Interviewer: What surface does this minibinder cover on its target, a P-II family nitrogen regulator from Methanobacteriales?

Designer: A helix and the neighboring edge of a beta sheet, with hydrophobic side chains in the middle and acidic ones at the rim. Structures and outcomes here all come from a computer model, with nothing measured at the bench.

Interviewer: The target sequence is: MKVHLRVFVEVENLGRVMNILADEGVTGFYIVEYKGVSPTEWRGFSIKEDPESAISLIHDYARDAVLVCSVVDEELVEPIVARFSRELGDEKYTIIEIPIRRIIVNSPPE

The starting binder is: DLEFAYKLIELLEKADDEESQELAEELKEELEEMKEEGFSDEEIAAFFFLKASSGVNNKEVLREAAQLFLEYLRNGGSFVLSGVTFVFVQ

In silico complex, binder last:
């Protein structure tokens, strides 16, 4: 059975995530760049009064982060999660496991 | 194209910590060895990034290395790990 893993980490941890996935037998993943803002760090101010400053400050608070996604056999999930706990236990990360109802793959020859 | 490998070596050489500088020297030697053994540029890119990521403890260096790797991917770079080719998909 296949599941969709979504791994959110700060950009400096990208290589360690790739190492974990590869070592645990993941044969494919993709990387998405994004910016994240924590609600507890959001200080908010009136956009009506100074929208350019408000927008710039939001951008400055955003952290460079990556989302690493892979479709994996479900039996790989617990070993992967254990590696994150052992090796990235002091790092910020989020792992979301999404059950996949159906996968359809079209692989034309050549 | 070995541009990523060369840029990563330069990044590590210019880092403030001795461990990164020592890794840069190690990677220079390994680059010549891997080229002599016939490794592809894509295999070298993967090896270099993953080795740096496991061998460096300086978060600033790790951040810069990841940014270099992401730039390499954005510019159409690919990498090969264990015989499987990975490409960047936005």
């Amino acid at each position: 059975m296949k599941v969709h893993l979504r791994v959110f980490v700060e950009v400096e941890n990208l290589g360690r995530v790739m190492n974990i996935l590869a070592d645990e037998g993941v044969t494919g993943f993709y990387i998405v760049e994004y910016k994240g803002v924590s609600p507890t760090e959001w200080r908010g101010f009136s956009i009506k009064e100074d929208p350019e400053s408000a927008i710039s400050l939001i951008h400055d608070y955003a952290r460079d982060a990556v989302l690493v996604c892979s479709v994996v056999d479900e039996e790989l999930v617990e070993p992967i999660v254990a590696r994150f706990s052992r090796e990235l236990g002091d790092e910020k990360y989020t792992i979301i496991e999404i059950p996949i109802r159906r996968i359809i793959v079209n692989s034309p020859p050549e | 194209d070995l541009e990523f490998a060369y840029k990563l070596i330069e990044l590590l050489e210019k880092a403030d910590d001795e461990e990164s500088q020592e890794l840069a020297e190690e990677l220079k030697e390994e680059l010549e060895e891997m080229k002599e053994e016939g490794f592809s540029d894509e295999e070298i890119a993967a090896f270099f990034f993953l080795k740096a990521s496991s061998g460096v403890n300086n978060k600033e260096v790790l951040r810069e290395a990841a940014q270099l790797f992401l730039e390499y991917l954005r510019n159409g770079g690919s990498f090969v790990l264990s015989g499987v080719t990975f490409v960047f998909v936005q």

How do they meet?

Designer: The binder's third helix lies against target Gly15, Met18 and Asn19. Its fourth covers target Val11 and Leu14 and forms salt bridges to the acidic rim. Its two strands reach target Ala22 and the stretch from Thr27 to Ile31. Each step is compared with the baseline, the best design so far.

Interviewer: What happens with Leu50Tyr/Ala66Phe/Phe69Ile in the binder?

Designer: Predicted affinity decreases sharply, and the model finds no reliable placement. Originally, binder Leu50 and Phe69 touch target Met18, and Ala66 faces target Val11. An aromatic ring may not fit where alanine's methyl sits, though the substitutions cannot be separated.

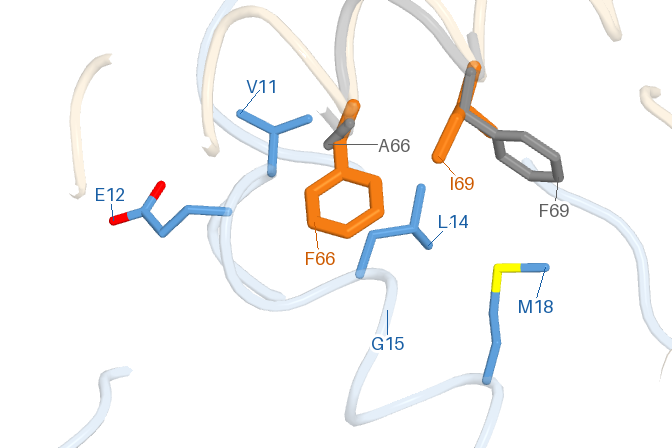
Ala66Phe and Phe69Ile near target Val11, Leu14 and Met18, with old side chains gray, new ones orange and target residues blue. Here and below, any dashes link polar atoms that lie close in one sampled model; the text follows the consensus of the predictions, so the two can differ.

Interviewer: And Ala66Glu/Phe69Leu/Leu70Phe?

Designer: It underperforms badly in silico, again without a trustworthy complex. All lie in the fourth helix. Glutamate could bury a charge against target Val11, while phenylalanine might crowd target Leu14, which binder Leu70 normally touches.

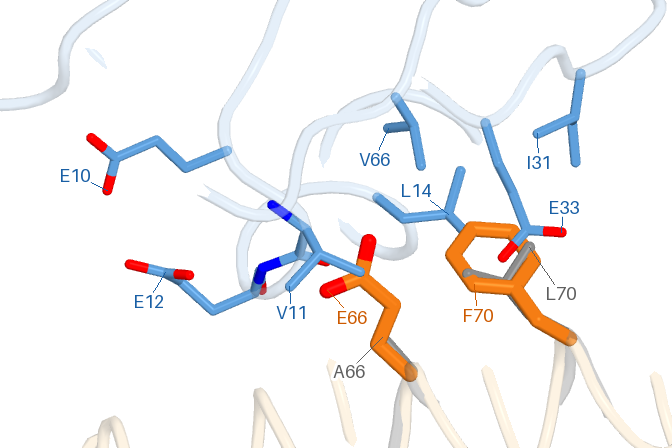
Leu70Phe and Ala66Glu, laid onto the baseline pose, near target Val11, Leu14 and Glu33.

Interviewer: How does Lys59Gln/Leu73Gln/Phe86Leu fare?

Designer: It is predicted to weaken binding greatly, and the docking becomes uncertain. Glutamine cannot keep binder Lys59's salt bridge to target Glu91. The others replace a leucine grazing target Ile31 and a ring lying over target Thr27 to Phe29. Any could matter.

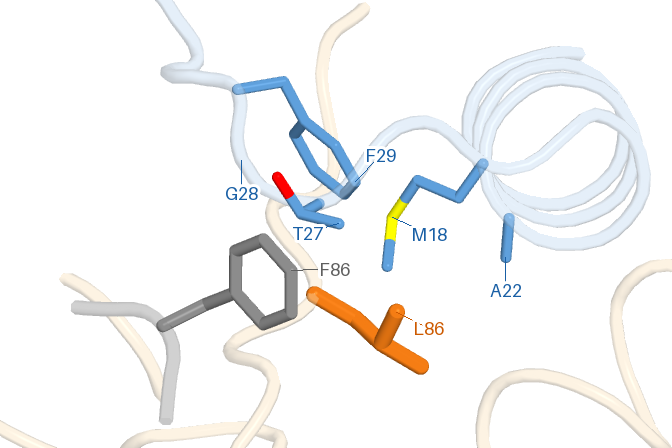
Phe86Leu, laid onto the baseline pose, near target Thr27, Gly28 and Phe29.

Interviewer: What about Phe49Tyr/Asn75Glu/Phe79Met?

Designer: Predicted affinity is about unchanged, so the baseline stays. Binder Tyr49 keeps the ring's contacts with target Leu14, Gly15 and Met18, and its hydroxyl hydrogen-bonds to the Gly15 backbone. Binder Met79 holds target Met18 but loses Phe29, and position 75 has no lasting contact.

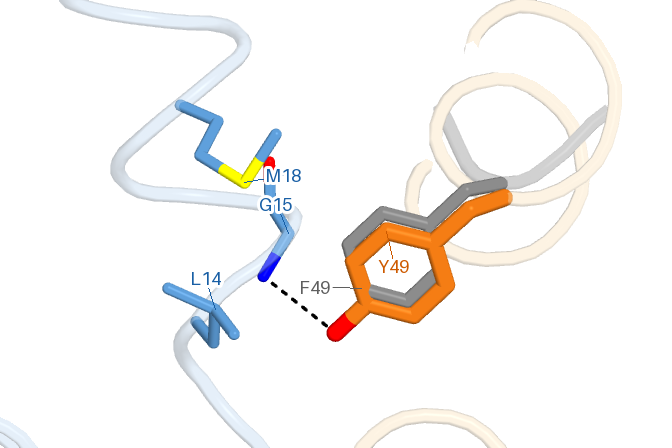
Phe49Tyr beside target Leu14, Gly15 and Met18.

Interviewer: And Leu62Ile/Leu73Ala/Leu81Glu?

Designer: That is computed to be very unfavorable. Binder Ile62 still touches target Glu12, but Ala73 no longer reaches target Ile31, and Glu81, in the first strand, gives up leucine's contact with target Ala22. Losing hydrophobic cover is a plausible cause.

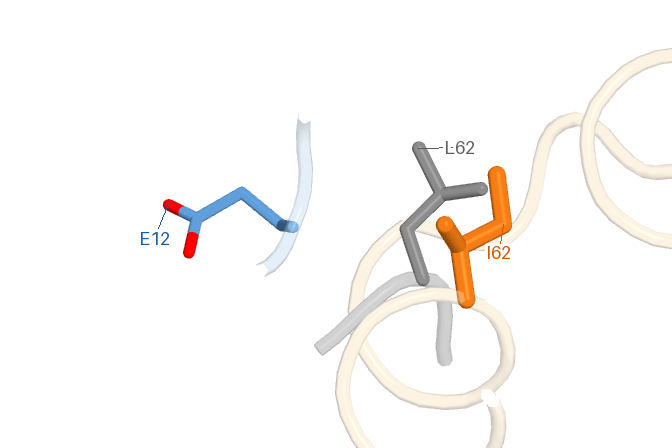
Leu62Ile beside target Glu12.

Interviewer: What does Tyr6Lys/Phe49Tyr/Gln67Lys do?

Designer: It performs about like the baseline in silico. Binder Lys67 turns a hydrogen bond with target Asp64 into a salt bridge, Tyr49 again bonds to target Gly15, and position 6 is away from the interface. Exposed polar pairs compete with water, which may explain the lack of gain.

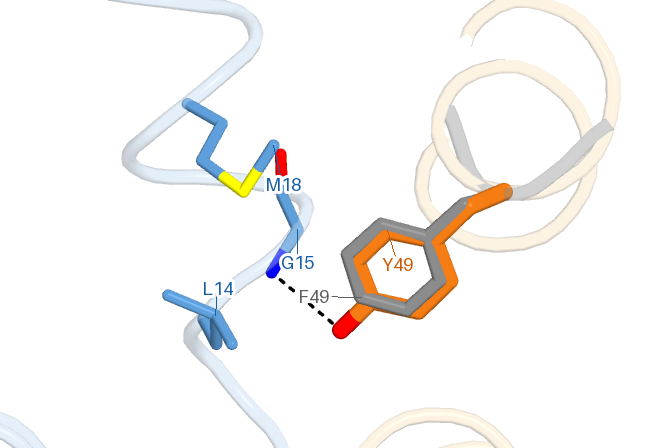
Phe49Tyr with target Leu14, Gly15 and Met18.

Interviewer: How about Ser53Gly/Ala66Ile/Leu70Trp?

Designer: Predicted affinity decreases steeply, with no dependable binding geometry. Glycine removes the side chain facing target Gly15 and can destabilize a helix. The other substitutions add bulk opposite target Val11 and Leu14, where I suspect space is tight.

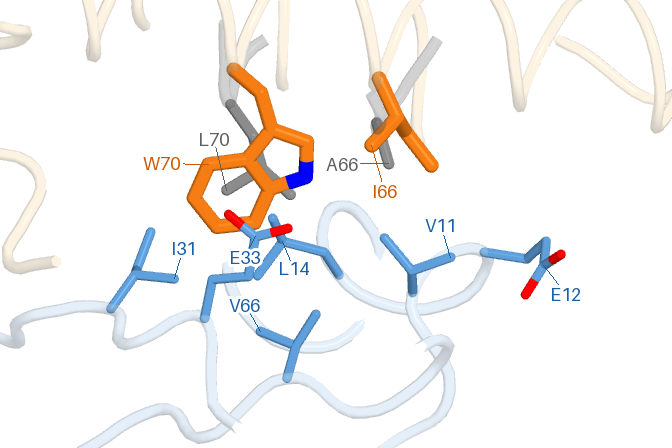
Leu70Trp and Ala66Ile near target Val11, Leu14 and Glu33.

Interviewer: And Phe49Tyr/Leu62Lys/Leu73Met?

Designer: It underperforms in silico. Binder Lys62 still touches target Glu12 but brings a positive charge near target Arg16, so repulsion may contribute. Binder Tyr49 slips off target Leu14, Met73 makes no stable contact, and Lys59 loses its bridge to target Glu91.

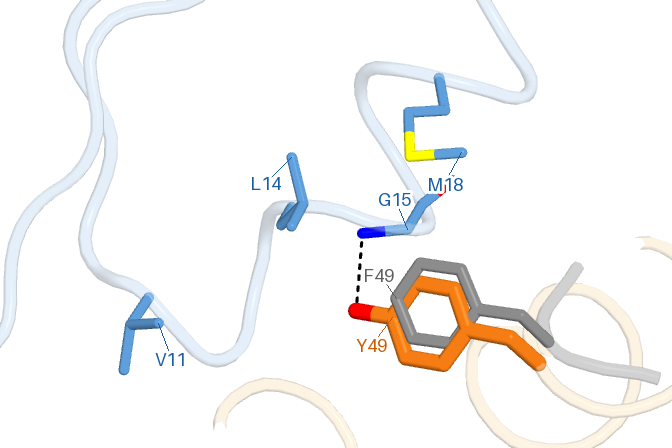
Phe49Tyr near target Val11, Leu14, Gly15 and Met18.

Interviewer: What comes of Phe49Met/Leu62His/Arg74Asn?

Designer: These are predicted to weaken binding. Binder Met49 loses target Gly15, whose lack of a side chain probably suits a flat ring. Binder His62 only brushes target Glu12, and Asn74 offers target Glu33 a hydrogen bond in place of a salt bridge.

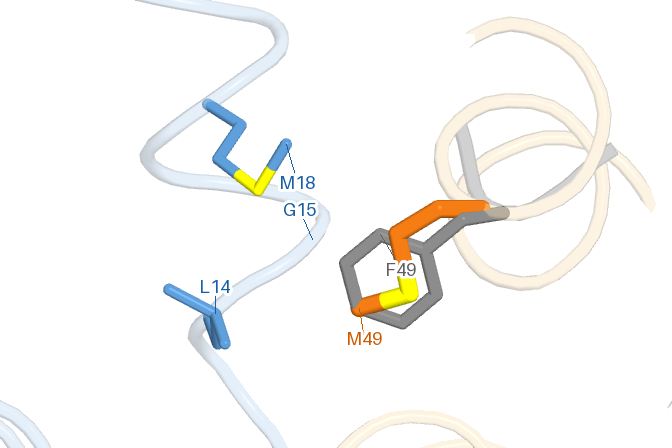
Phe49Met beside target Leu14, Gly15 and Met18.

Interviewer: What about Ala5Pro/Thr85Arg/Phe86Ala?

Designer: Predicted affinity increases, and this becomes the baseline. In the second strand, binder Arg85 forms backbone hydrogen bonds with target Thr27 and Phe29, where threonine had no lasting contact. Binder Ala86 keeps only target Phe29, and Pro5 is off the interface. Removing the ring may let the strands pair more closely, but nothing isolates that effect.

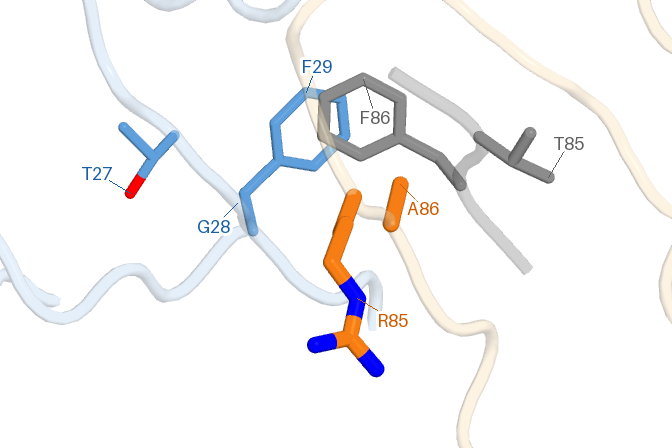
Phe86Ala and Thr85Arg along target Thr27, Gly28 and Phe29.

Interviewer: From there, Gly55Leu/Val84Thr/Phe88Leu?

Designer: The set outperforms the baseline in silico and is carried forward. Binder Thr84 keeps target Ala22 and Phe29, trades Gly28 for Thr27, and hydrogen-bonds to the Val26 backbone. Binder Leu88 covers target Ile31 and Glu33 as phenylalanine did. Binder Leu55 has no steady partner, though it could stabilize its helix. The credit cannot be divided.

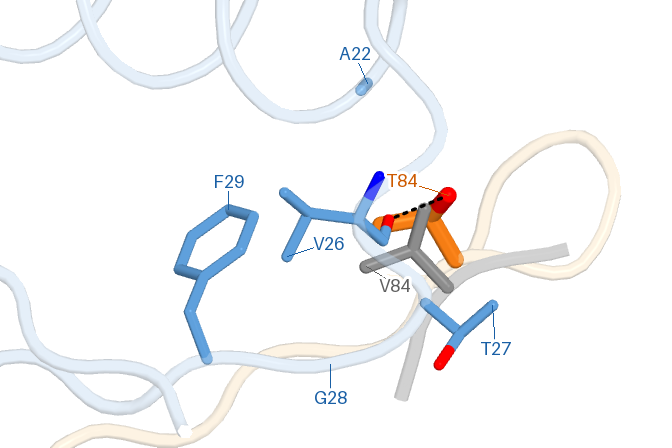
Val84Thr among target Ala22, Val26, Thr27 and Phe29.

Interviewer: And Leu50Tyr/Leu70Ile/Ala86Ile?

Designer: That is computed to be unfavorable. Binder Tyr50 gains a hydrogen bond to target Asp23 but leaves Met18. Binder Ile70 loses target Val66, and while Ile86 reaches target Ile31, binder Val87 loses target Tyr30. The new contacts apparently do not repay the disturbed packing.

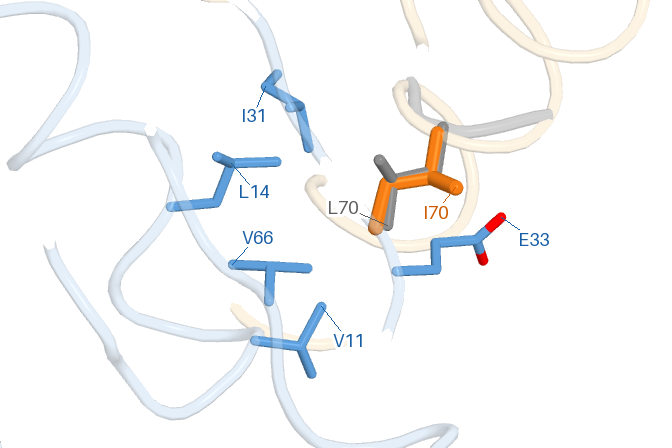
Leu70Ile near target Leu14, Glu33 and Val66.

Interviewer: How does Ser54Ala/Leu73Met/Thr84Val fare?

Designer: It is predicted to strengthen binding and becomes the baseline. Flexible binder Met73 settles against target Ile31, which leucine only grazed. Ala54, like serine, just skims target Asn19, while binder Val56 gains a backbone hydrogen bond to target Arg16. Restoring Val84 gives up the bond to target Val26, so that bond looks dispensable. Met73 also appeared in a losing set, so its value may depend on its neighbors.

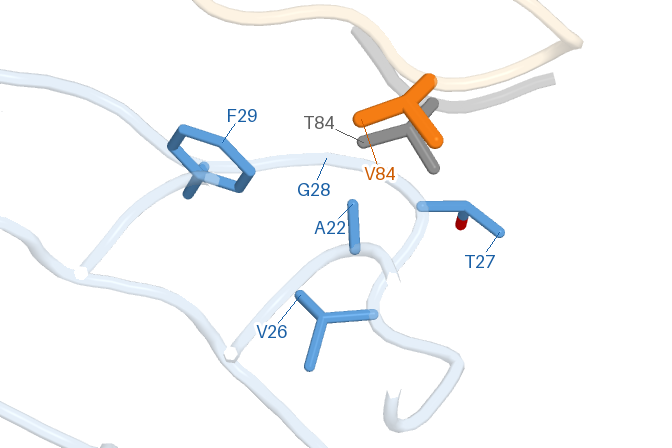
Thr84Val among target Ala22, Val26, Thr27 and Phe29.

Interviewer: What happens with Ser53Glu/Leu62Gln/Arg85Ser?

Designer: Predicted affinity decreases markedly. Binder Ser85 keeps the backbone pairing, but Gln62 only skims target Glu12 and Arg16, and Val56 loses its bond to Arg16. Binder Glu53 still meets target Gly15, perhaps too tight a spot for a long, charged side chain.

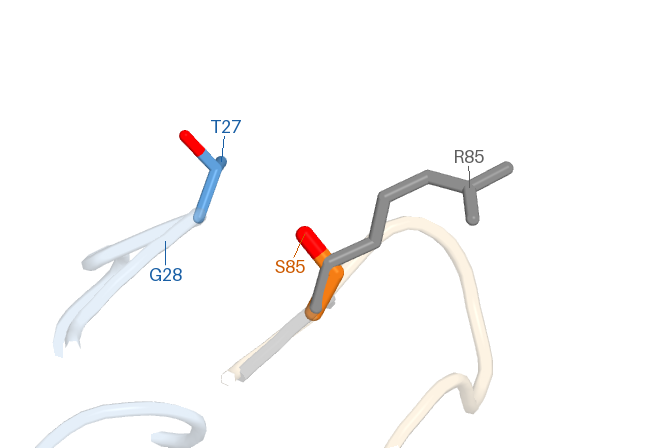
Arg85Ser beside target Thr27 and Gly28.

Interviewer: And Gly83Lys/Val84Phe/Ala86Ser?

Designer: It underperforms in silico. None of the new residues holds a contact, so the binder's grip on target Ala22, Thr27 and Phe29 at these positions goes, as does Arg85's backbone bond to target Thr27. The turn may need glycine's flexibility, or the ring may not fit.

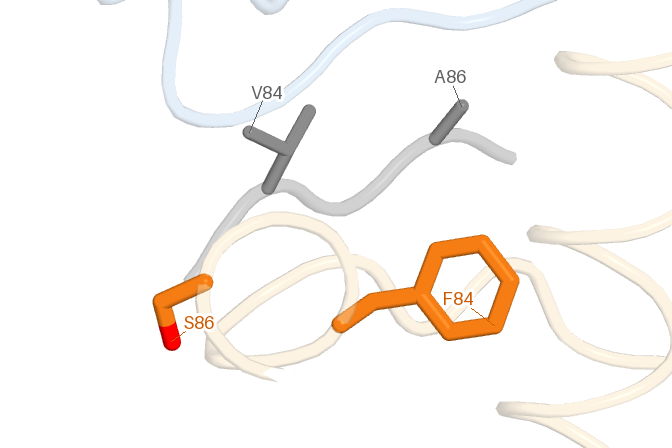
Val84Phe and Ala86Ser, with the old binder laid onto the new pose and no target residue close enough to draw.

Interviewer: What about Lys59Pro/Leu62Phe/Leu70Asp?

Designer: The combination is computed to be strongly unfavorable, and the model cannot settle on a complex. Proline removes the bridge to target Glu91 and may distort the fourth helix. Phenylalanine adds bulk by target Glu12, and aspartate would put a negative charge beside target Leu14 and Glu33.

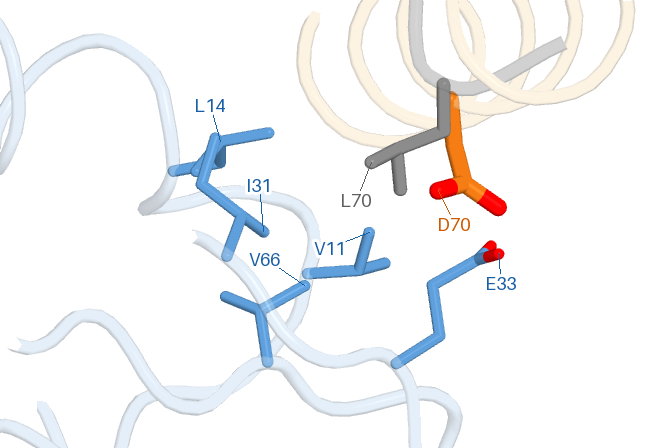
Leu70Asp, laid onto the baseline pose, near target Leu14 and Glu33.

Interviewer: How about Asp1Ser/Phe49Tyr/Asn75Glu?

Designer: Predicted affinity stays about level, and the baseline stands. Binder positions 1 and 75 have no steady partners, so this mostly tests Tyr49. Its extra bond to target Gly15 again brings no evident benefit.

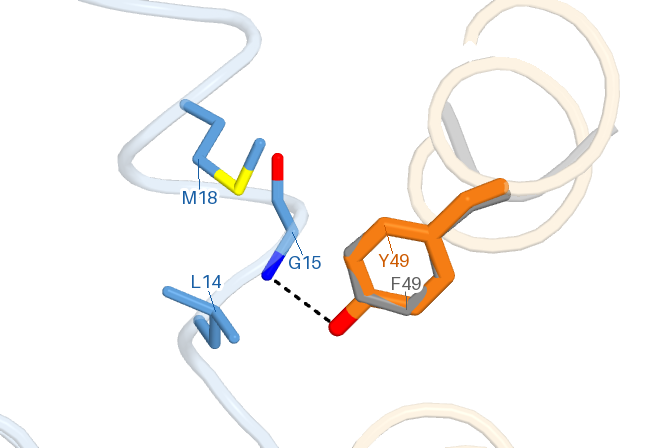
Phe49Tyr against target Leu14, Gly15 and Met18.

Interviewer: And Phe49Tyr/Gln67Lys/Ala86Phe?

Designer: This is predicted to weaken binding. Binder Tyr49 behaves as before, and Lys67 bridges to target Asp64 but leaves Val11. That pair was in a neutral set on the starting design, so suspicion falls on binder Phe86. It reaches target Met18, but nearby binder Val84 loses target Thr27.

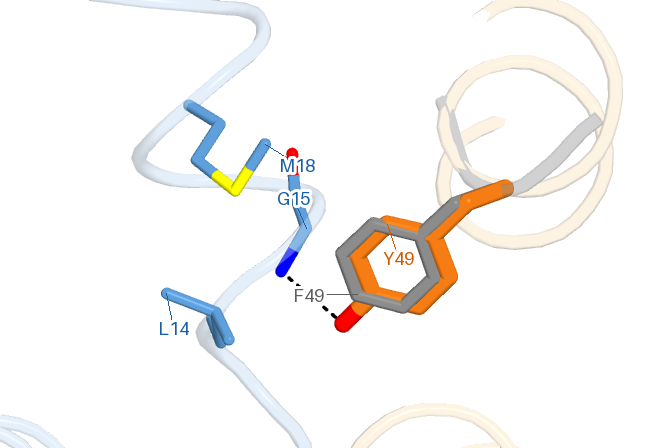
Phe49Tyr next to target Leu14, Gly15 and Met18.

Interviewer: What does Lys59Tyr/Arg63Asp/Ala66Ser do?

Designer: Predicted affinity decreases a great deal. Binder Tyr59 forfeits the bridge to target Glu91. Binder Asp63 loses arginine's bridges to target Glu12 and Asp64 and sets a like charge near Glu12. Binder Ser66 hydrogen-bonds to the target's Val11 backbone, which apparently cannot offset the lost charge pairing.

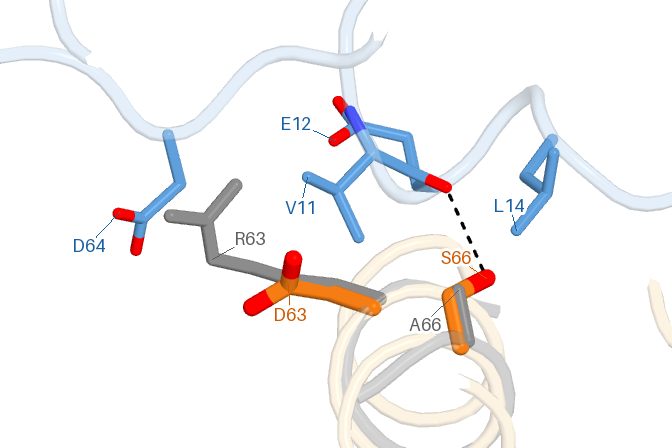
Arg63Asp and Ala66Ser near target Val11, Glu12 and Asp64.

Interviewer: Which design comes out best overall?

Designer: The one carrying Ala5Pro/Ser54Ala/Gly55Leu/Leu73Met/Thr85Arg/Phe86Ala/Phe88Leu. It far outperforms the start in silico, with a confidently modelled interface. Its sequence is: DLEFPYKLIELLEKADDEESQELAEELKEELEEMKEEGFSDEEIAAFFFLKASALVNNKEVLREAAQLFLEYMRNGGSFVLSGVRAVLVQ

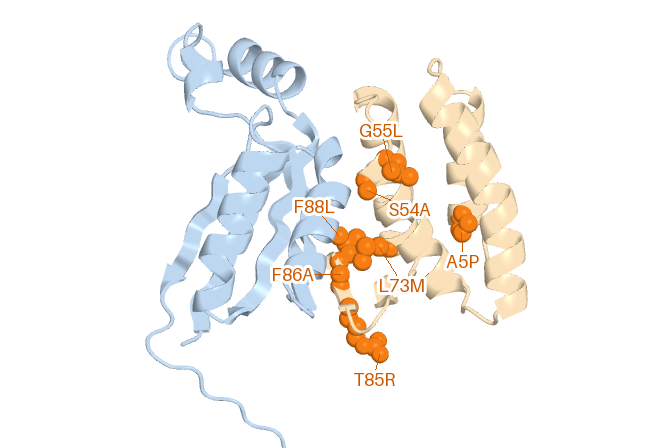
The final complex, with the target pale blue, the binder pale orange and side chains that differ from the start as orange spheres.

Interviewer: So what does this target want from a binder?

Designer: The predictions favor a strand that extends the target's sheet, with binder Arg85, Val87 and Val89 pairing through their backbones along target Thr27, Phe29 and Ile31. Compact side chains suit binder positions 84 and 86, while Leu88 and Met73 cover target Ile31.

Over the target's helix, they favor an aromatic ring at binder position 49, leucines at 50, 62 and 70, and small residues at 53 and 66. At the rim, they favor positive binder residues: Lys59 for target Glu91, Arg63 for Glu12 and Asp64, and Arg74 for Glu33.

Since substitutions come in groups, these preferences are inferences. The predictions argue against adding bulk at binder positions 66, 70, 84 and 86, putting charge into hydrophobic contacts, placing like charges together, and trading close packing for an extra hydrogen bond.